Design review of a nanobody against a Burkholderiales thioredoxin-like protein

The starting design is a nanobody set against a largely helical patch on a thioredoxin-like fold domain-containing protein from Burkholderiales. All structures and binding outcomes here are predictions from modelled interfaces, not measurements.

Target sequence: MTTSALAARPAATLPVPASLPEYARAATARGEPLVVMVTLAGCAFCEVVRGHYLEPMLQRGEVVAVQLDMRDRRTPVQDWQGRPSTGYELARAWRVRVAPTLLFLDERGRELAERLEGMGVADFYGPYLEQRLAQARAQLRSRR

Starting nanobody: EVQLVESGGGLVQAGGSLRLSCVASGIDVSKQNLAWYRQPPGNERDWVATIMGDSTSYADSVKGRFTVSRDNAKNTLYLQMNSLEPEDTATYYCWDLNTDIWGQGTLVTVSS

Here is the predicted structure of the unmutated complex.
């Protein structure tokens, strides 16, 4: 197989979760954080984060990741209290001001590592992402 | 359109074995993070097992008795359940974490 013959890759996507607690439990049961990408439509750097970093890692089984649009007021998402919420309401509750923002959460929605916000880390996004994942994994192991 | 269909549930005596199947369409099982959950009658849904890449993990209550695996040629996720106990009685669901799609479930009843 020649690498030059690879088809154009489909547009990257992450699941939009019906339940944050279910995803967070699935992730932490394996010693992994739940990675929540807070995103916006039309955000070019969001597409970079999703397409170059998160979606390939998801496809390889290296992360548990979901996305929420910070302007979505309609799509229901179950929050940590079992109540219906939305990406808009959750982003406000997390005080997320910029897209993309990556949160690294435990099974109760607590942050296991410093979030990654916006384009401020664009030049070193890969290394910062790997550092945050390592920190989150270590936190989960130390709690056992 | 992603669809997951569980099968293989039924009535079995304690100490027995069953293999559950989750046949997928619209996704490639080899590329998904997949899990088995179960819901005992009148109770909340409990995690059973997860397969992510080549790694598997299990709830303490099933470790050593249950094995999760994939058959990529059949696009199917399996749960091999051995040494079944009455406490394993539940409806078993497969879940694709990459798409957030659940199957409809298959009932397992373990009698003493």
């Amino acid at each position: 197989m020649t690498t030059s013959a690879l088809a154009a890759r489909p547009a990257a996507t992450l699941p939009v979760p019906a339940s944050l607690p279910e995803y967070a439990r699935a992730a932490t049961a394996r010693g992994e954080p739940l990675v929540v990408m807070v995103t916006l439509a039309g955000c070019a750097f969001c597409e970079v984060v999703r397409g170059h970093y998160l979606e390939p890692m998801l496809q390889r089984g290296e992360v548990v990741a979901v996305q929420l649009d910070m302007r979505d007021r309609r799509t229901p998402v179950q929050d940590w209290q079992g109540r219906p919420s939305t990406g808009y309401e959750l982003a406000r509750a997390w005080r997320v001001r910029v897209a993309p923002t990556l949160l690294f959460l435990d099974e109760r929605g607590r942050e296991l590592a410093e979030r990654l916000e916006g384009m401020g880390v664009a030049d070193f996004y890969g290394p910062y992402l790997e550092q945050r994942l390592a920190q989150a994994r270590a936190q989960l192991r130390s709690r056992r | 359109e992603v669809q997951l269909v569980e099968s293989g549930g039924g009535l079995v005596q304690a100490g027995g074995s069953l293999r559950l199947s989750c046949v997928a369409s619209g996704i490639d099982v080899s590329k998904q993070n997949l899990a088995w959950y179960r819901q005992p009658p009148g109770n909340e849904r409990d995690w059973v097992a997860t397969i992510m890449g080549d790694s598997t993990s299990y709830a303490d209550s099933v470790k050593g008795r249950f094995t999760v695996s994939r058959d990529n040629a059949k696009n199917t996720l399996y749960l091999q359940m051995n040494s079944l106990e009455p406490e394993d009685t539940a409806t078993y669901y497969c879940w694709d974490l990459n798409t957030d799609i659940w199957g409809q479930g298959t009932l397992v009843t373990v009698s003493s």

Numbering is sequential along each chain, not by an antibody scheme. In the binder's CDR2, Thr50 and Met52 pack on target Arg30, Ser55 and Ser57 hydrogen-bond to it, and Met52 also reaches target Gly61 and Val64. Framework Trp47 rests on target Ala29. In CDR3, Trp95 covers target Glu22, Tyr23 and Ala26, and Asn98 lies against target Leu58. Binder Leu97 and Asp100 both pack on target Tyr23 and make backbone hydrogen bonds to it, while Asp100 also bonds to the backbone of target Ala18. Each variant alters the binder and is compared with the parent, the best design so far.

D100F leaves the nanobody a weaker predicted binder, with no reliable pose. Phenylalanine cannot reproduce the aspartate's hydrogen bond to the target's Ala18 backbone, which may explain the loss.

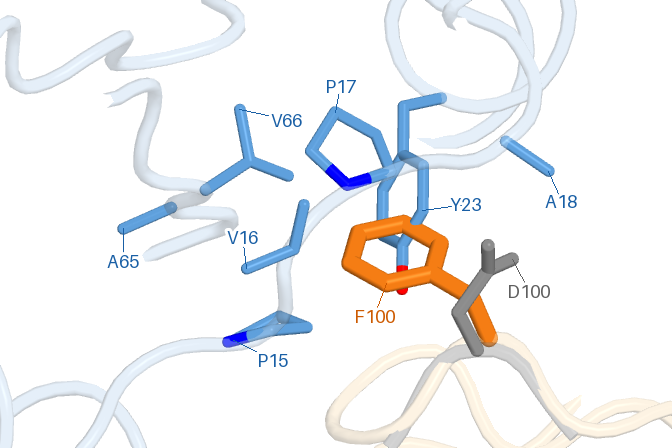
D100F near target Ala18 and Tyr23, overlaid on the parent's pose, with the old side chain gray, the new one orange and target residues blue. In every panel, a dashed line is a polar contact in that particular model; some don't hold up in repeat predictions, and the text doesn't count them.

The predicted outcome for S55D is a large gain. Serine made a backbone hydrogen bond to target Arg30, whereas aspartate packs against that arginine and forms a salt bridge with it. Pairing opposite charges is the likely benefit, and this variant becomes the parent.

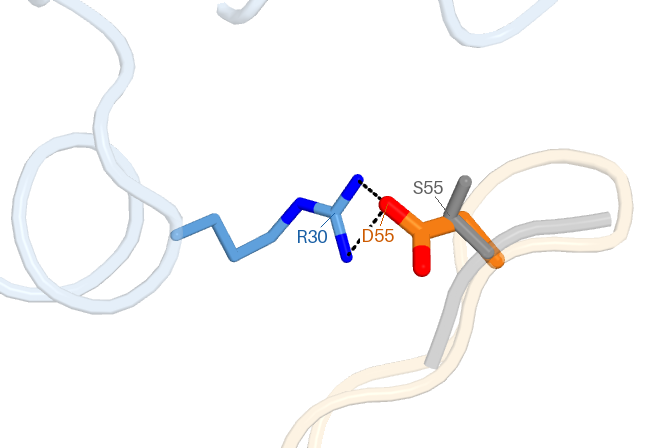
S55D beside target Arg30.

M52Q+S57M strongly disfavors binding in the model, and no dependable pose emerges. Binder Met52 lay across target Arg30, Gly61 and Val64, while Ser57 only grazes Arg30 in this parent. A polar amide may suit the methionine's site poorly, but the two changes cannot be separated.

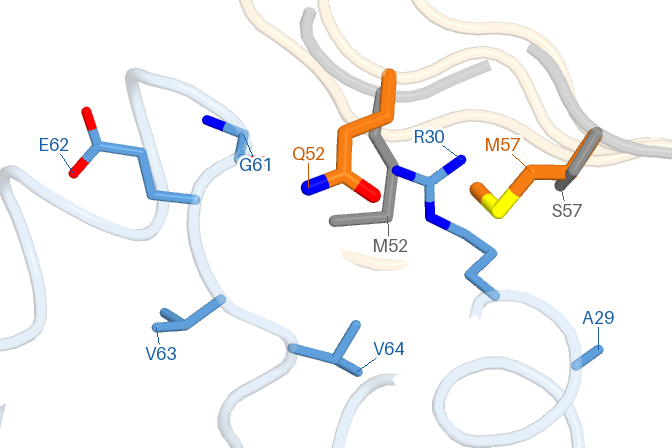
M52Q+S57M overlaid near target Arg30, Gly61 and Val64.

For L97I+D100I, the computed verdict is strongly unfavorable. Both original residues packed on and hydrogen-bonded to target Tyr23, and the variant cannot be placed with confidence. Isoleucine branches close to the backbone and lacks aspartate's carboxylate, so either shape or lost bonding could be responsible.

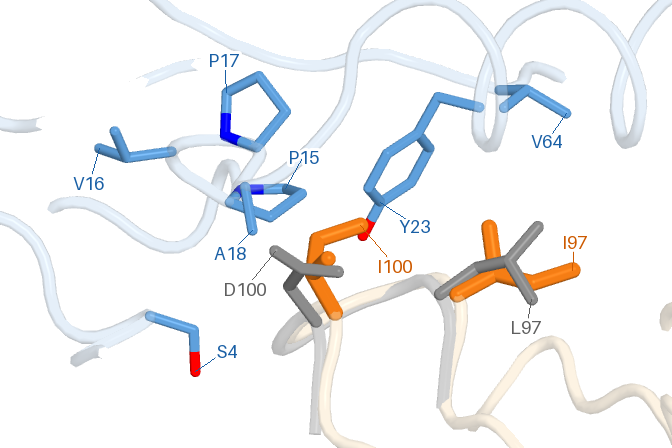
L97I+D100I overlaid near target Ala18 and Tyr23.

D100L gives a much weaker predicted binder, again without a settled pose. Leucine resembles aspartate in shape but is nonpolar, suggesting that the position needs polar contact with target Ala18 as well as packing on Tyr23.

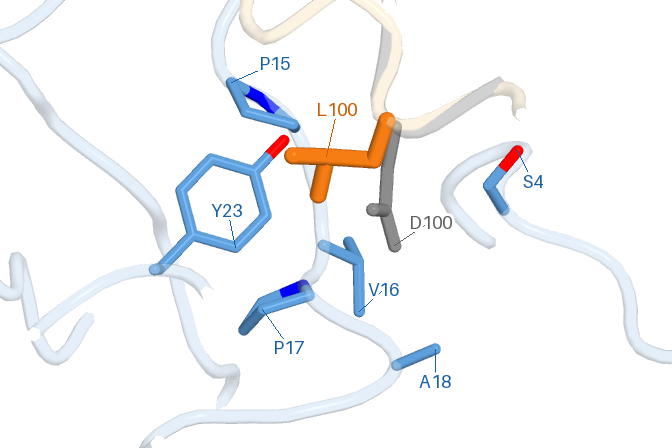
D100L overlaid near target Pro17, Ala18 and Tyr23.

Against the parent, G53F is a large predicted loss. Binder Gly53 only brushed target Arg60 and Gly61, and the variant has no trustworthy pose. A bulky ring may crowd this spot, or CDR2 may need glycine's backbone freedom.

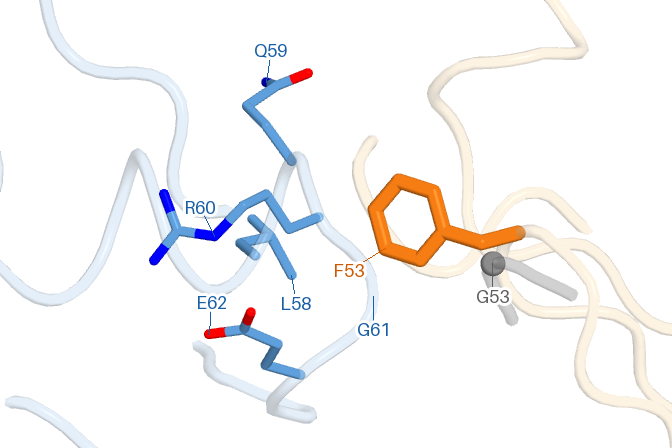
G53F overlaid near target Arg60 and Gly61.

W95R+N98I is expected to disfavor binding sharply. The pair gives up the tryptophan ring on target Glu22, Tyr23 and Ala26 and the asparagine against target Leu58, and the placement becomes uncertain. Losing that broad aromatic surface is a plausible cause, though neither change is tested alone.

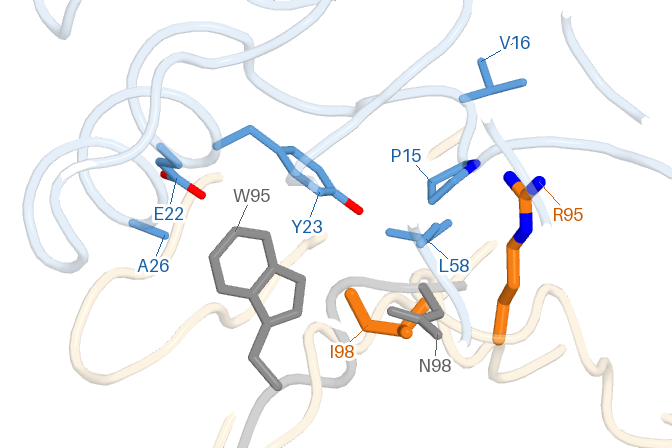
W95R+N98I near target Glu22, Tyr23, Ala26 and Leu58.

Looking at T50Q+L97M, the predicted verdict is favorable. Binder position 50 moves from target Arg30 to Ala26, where glutamine packs and hydrogen-bonds to the backbone. Met97 keeps the backbone hydrogen bond to target Tyr23 but now packs on Ala26. Both longer side chains thus reach a small helical residue that leaves room for them, and neither can take sole credit.

Elsewhere, binder Asn33 and Tyr37 gain hydrogen bonds to the backbones of target Leu58 and Glu22, respectively, and binder Trp47 meets target Arg25. The binder gives up Asp55's packing on Arg30, Trp95's packing on Ala26 and Asp100's backbone hydrogen bond to Tyr23, although Asp100 still bonds to that tyrosine in another way. Both changes carry forward.

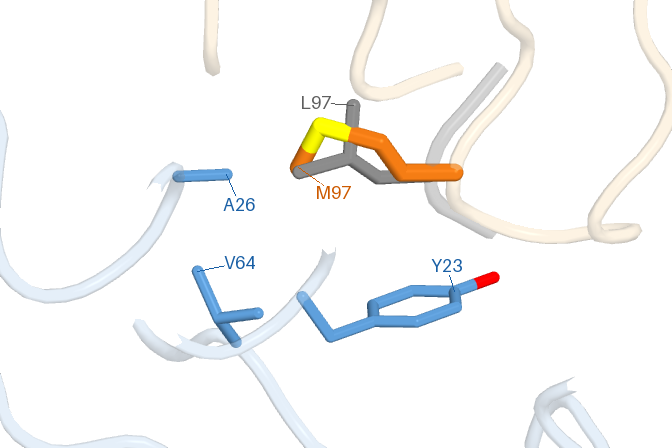
L97M among target Tyr23, Ala26 and Val64.

N98F+D100H leaves a far weaker binder in the prediction, with no credible pose. Rings replace the compact residues that touched target Leu58 and bonded to target Ala18 and Tyr23. Added bulk and the missing carboxylate are both possible causes.

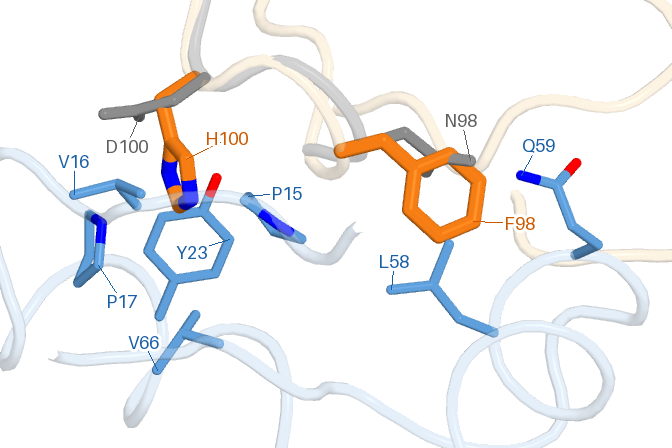
N98F+D100H overlaid near target Pro17, Tyr23 and Leu58.

The modelled outcome for S57G+N98L is a heavy loss. Binder Ser57 only skimmed target Ala29 and Arg30, and leucine might seem a natural replacement for Asn98 against target Leu58. Yet no firm pose results, and the old contacts do not explain why.

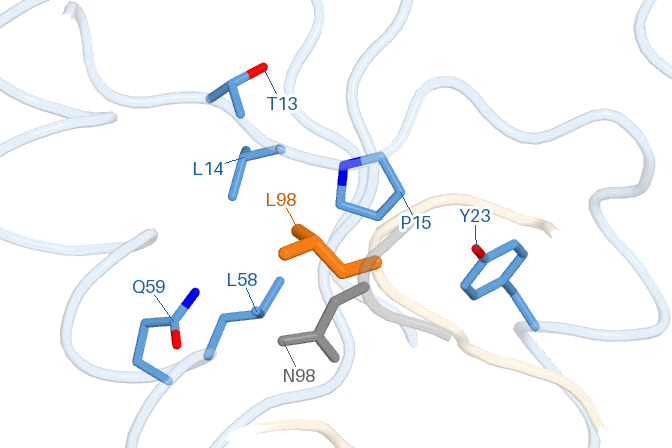
N98L overlaid near target Tyr23, Leu58 and Gln59.

N33A, in CDR1, strongly disfavors predicted binding and leaves the pose unresolved. Alanine removes the amide that hydrogen-bonded to the backbone of target Leu58, so that polar link probably helps position the binder.

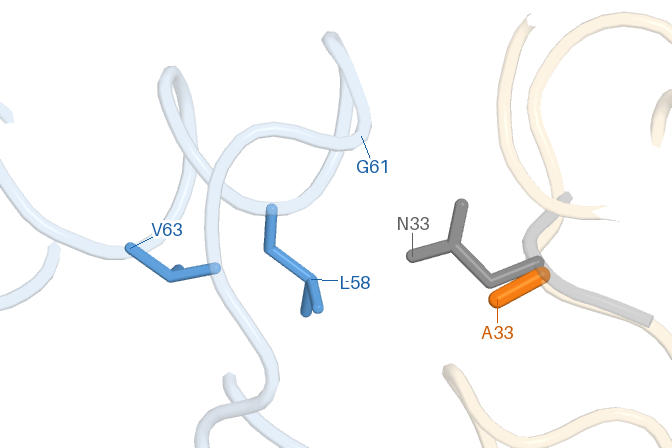
N33A near target Leu58, Gly61 and Val63.

For S57R, the computed verdict is very unfavorable. Where serine made only glancing contact, arginine packs on target Arg30. That extra contact brings two positive charges together, which likely outweighs any packing benefit.

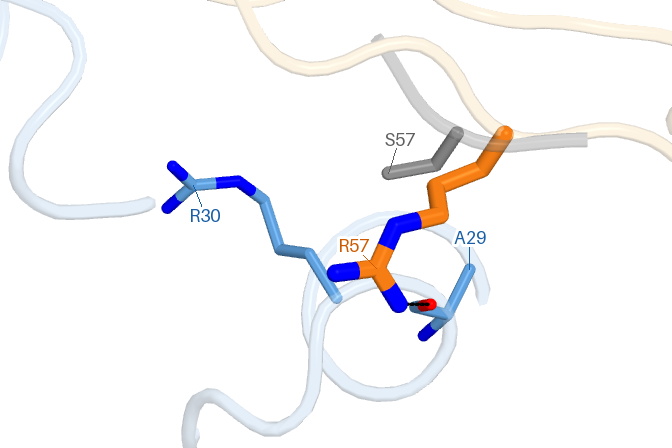
S57R beside target Ala29 and Arg30.

N33D+S57D makes a much weaker predicted binder, with no reliable placement. Unlike asparagine, aspartate at position 33 cannot donate a side-chain hydrogen bond to a backbone carbonyl such as that of target Leu58. An acid at position 57 might have suited nearby target Arg30, but its own effect is hidden in the pair.

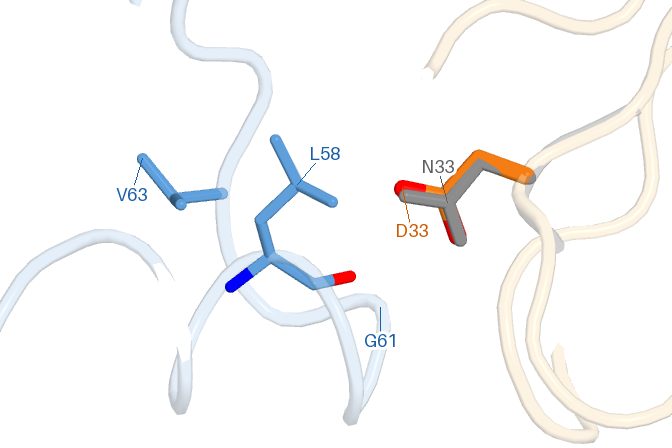
N33D overlaid near target Leu58, Gly61 and Val63.

Compared with the parent, K31S+G53S is a predicted loss. Before and after, binder position 31 just grazes target Gln59, and position 53 just grazes target Arg60 and Gly61. These unchanged contacts do not account for the decline.

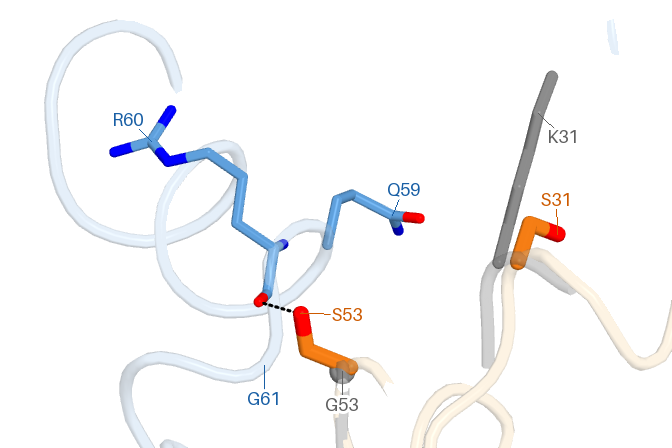
K31S+G53S near target Gln59, Arg60 and Gly61.

D55R+D100P is computed to disfavor binding heavily, and no convincing pose remains. Arginine turns the salt bridge with target Arg30 into a like-charge pairing, while proline removes the carboxylate near target Ala18 and constrains the CDR3 backbone. Either could be costly.

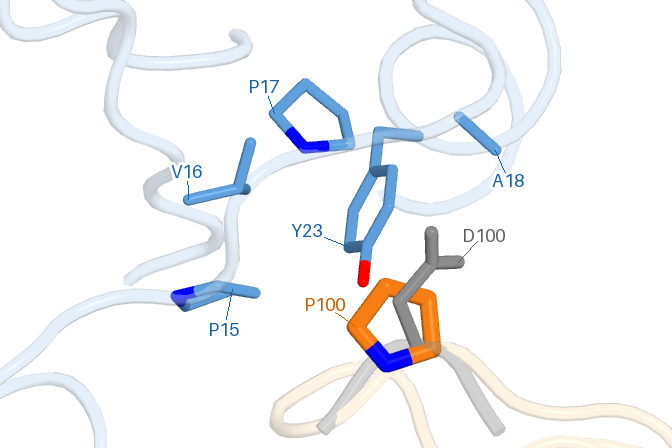
D100P overlaid near target Pro17, Ala18 and Tyr23.

With D100E, the predicted verdict is strongly unfavorable and the pose uncertain. Glutamate keeps the charge but adds a methylene. The bonds to target Ala18 and Tyr23 therefore seem to depend on aspartate's reach, and charge alone is not enough.

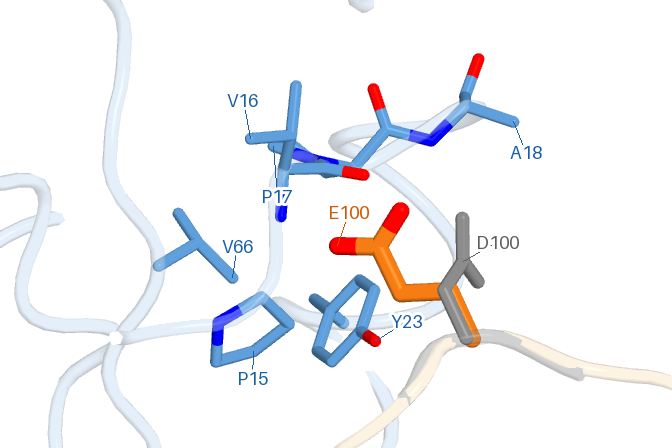
D100E overlaid near target Pro17, Ala18 and Tyr23.

D55Q+D100M leaves the nanobody far weaker in predicted binding, with no secure pose. Neutral glutamine cannot form the salt bridge to target Arg30, and methionine is a poor stand-in for the hydrogen bonds to target Ala18 and Tyr23. Their separate costs are unknown.

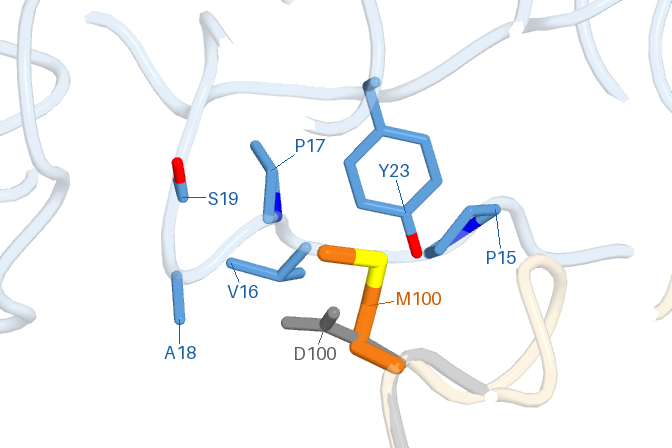
D100M overlaid near target Ala18, Ser19 and Tyr23.

The predicted outcome for Q50I+S57T is a large gain. Isoleucine gives up glutamine's hydrogen bond to the target's Ala26 backbone but packs on both Ala26 and Arg30. Threonine hydrogen-bonds to Arg30, which serine had only brushed. This plausibly serves both parts of the arginine, its hydrocarbon stem and its polar tip, though the credit belongs to the pair.

Meanwhile, binder Asn33 shifts its hydrogen bond from the backbone of target Leu58 to that of Val63. Binder Met52 adds packing on Val63, and Asp55 packs on Arg30 again. The hydrogen bonds from binder Tyr37 to target Glu22 and from binder Asp100 to target Tyr23 disappear. Both changes are kept.

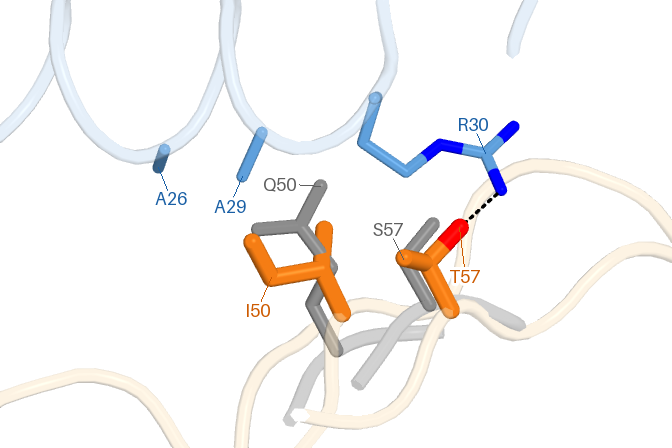
Q50I+S57T beside target Ala26, Ala29 and Arg30.

That variant is the best overall. It differs from the start by T50I+S55D+S57T+L97M and is predicted to bind far better, with a confidently modelled interface.

Final nanobody: EVQLVESGGGLVQAGGSLRLSCVASGIDVSKQNLAWYRQPPGNERDWVAIIMGDDTTYADSVKGRFTVSRDNAKNTLYLQMNSLEPEDTATYYCWDMNTDIWGQGTLVTVSS

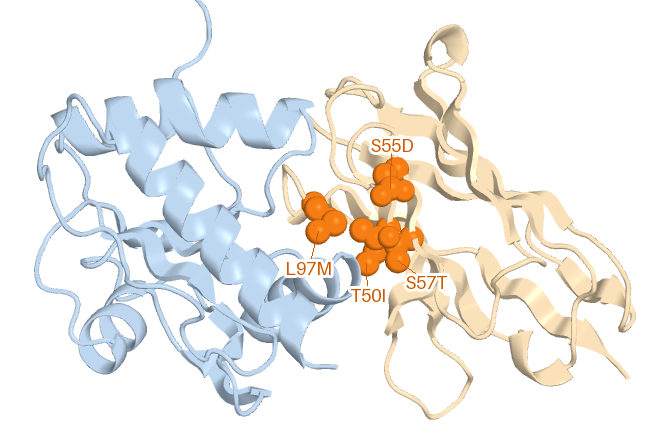
The final complex, with the target pale blue, the binder pale orange and side chains that differ from the start as orange spheres.

The predictions favor a binder that surrounds target Arg30 with an acid at position 55, nonpolar packing from Ile50 and Met52, and a small hydrogen-bonding residue such as Thr57. Of these, only the acid's benefit is shown by a single change. Along the same target helix, they favor Trp95 and Met97 over Tyr23 and Ala26. The binder's framework also takes part: Trp47 packs on target Arg25 and Ala29, Tyr37 and Trp102 pack on target Glu22, and Arg45 and Asp46 form salt bridges with Glu22 and Arg25, respectively.

The predictions also favor short polar side chains facing exposed target backbone, namely binder Asp100 at Ala18 and Asn33 at Val63. Every variant replacing either fares worse, even the conservative D100E. They argue against positive charge near target Arg30 and bulk at binder Gly53. Hydrophobic replacements for binder Asn98 also look unpromising, although these appear only alongside other changes.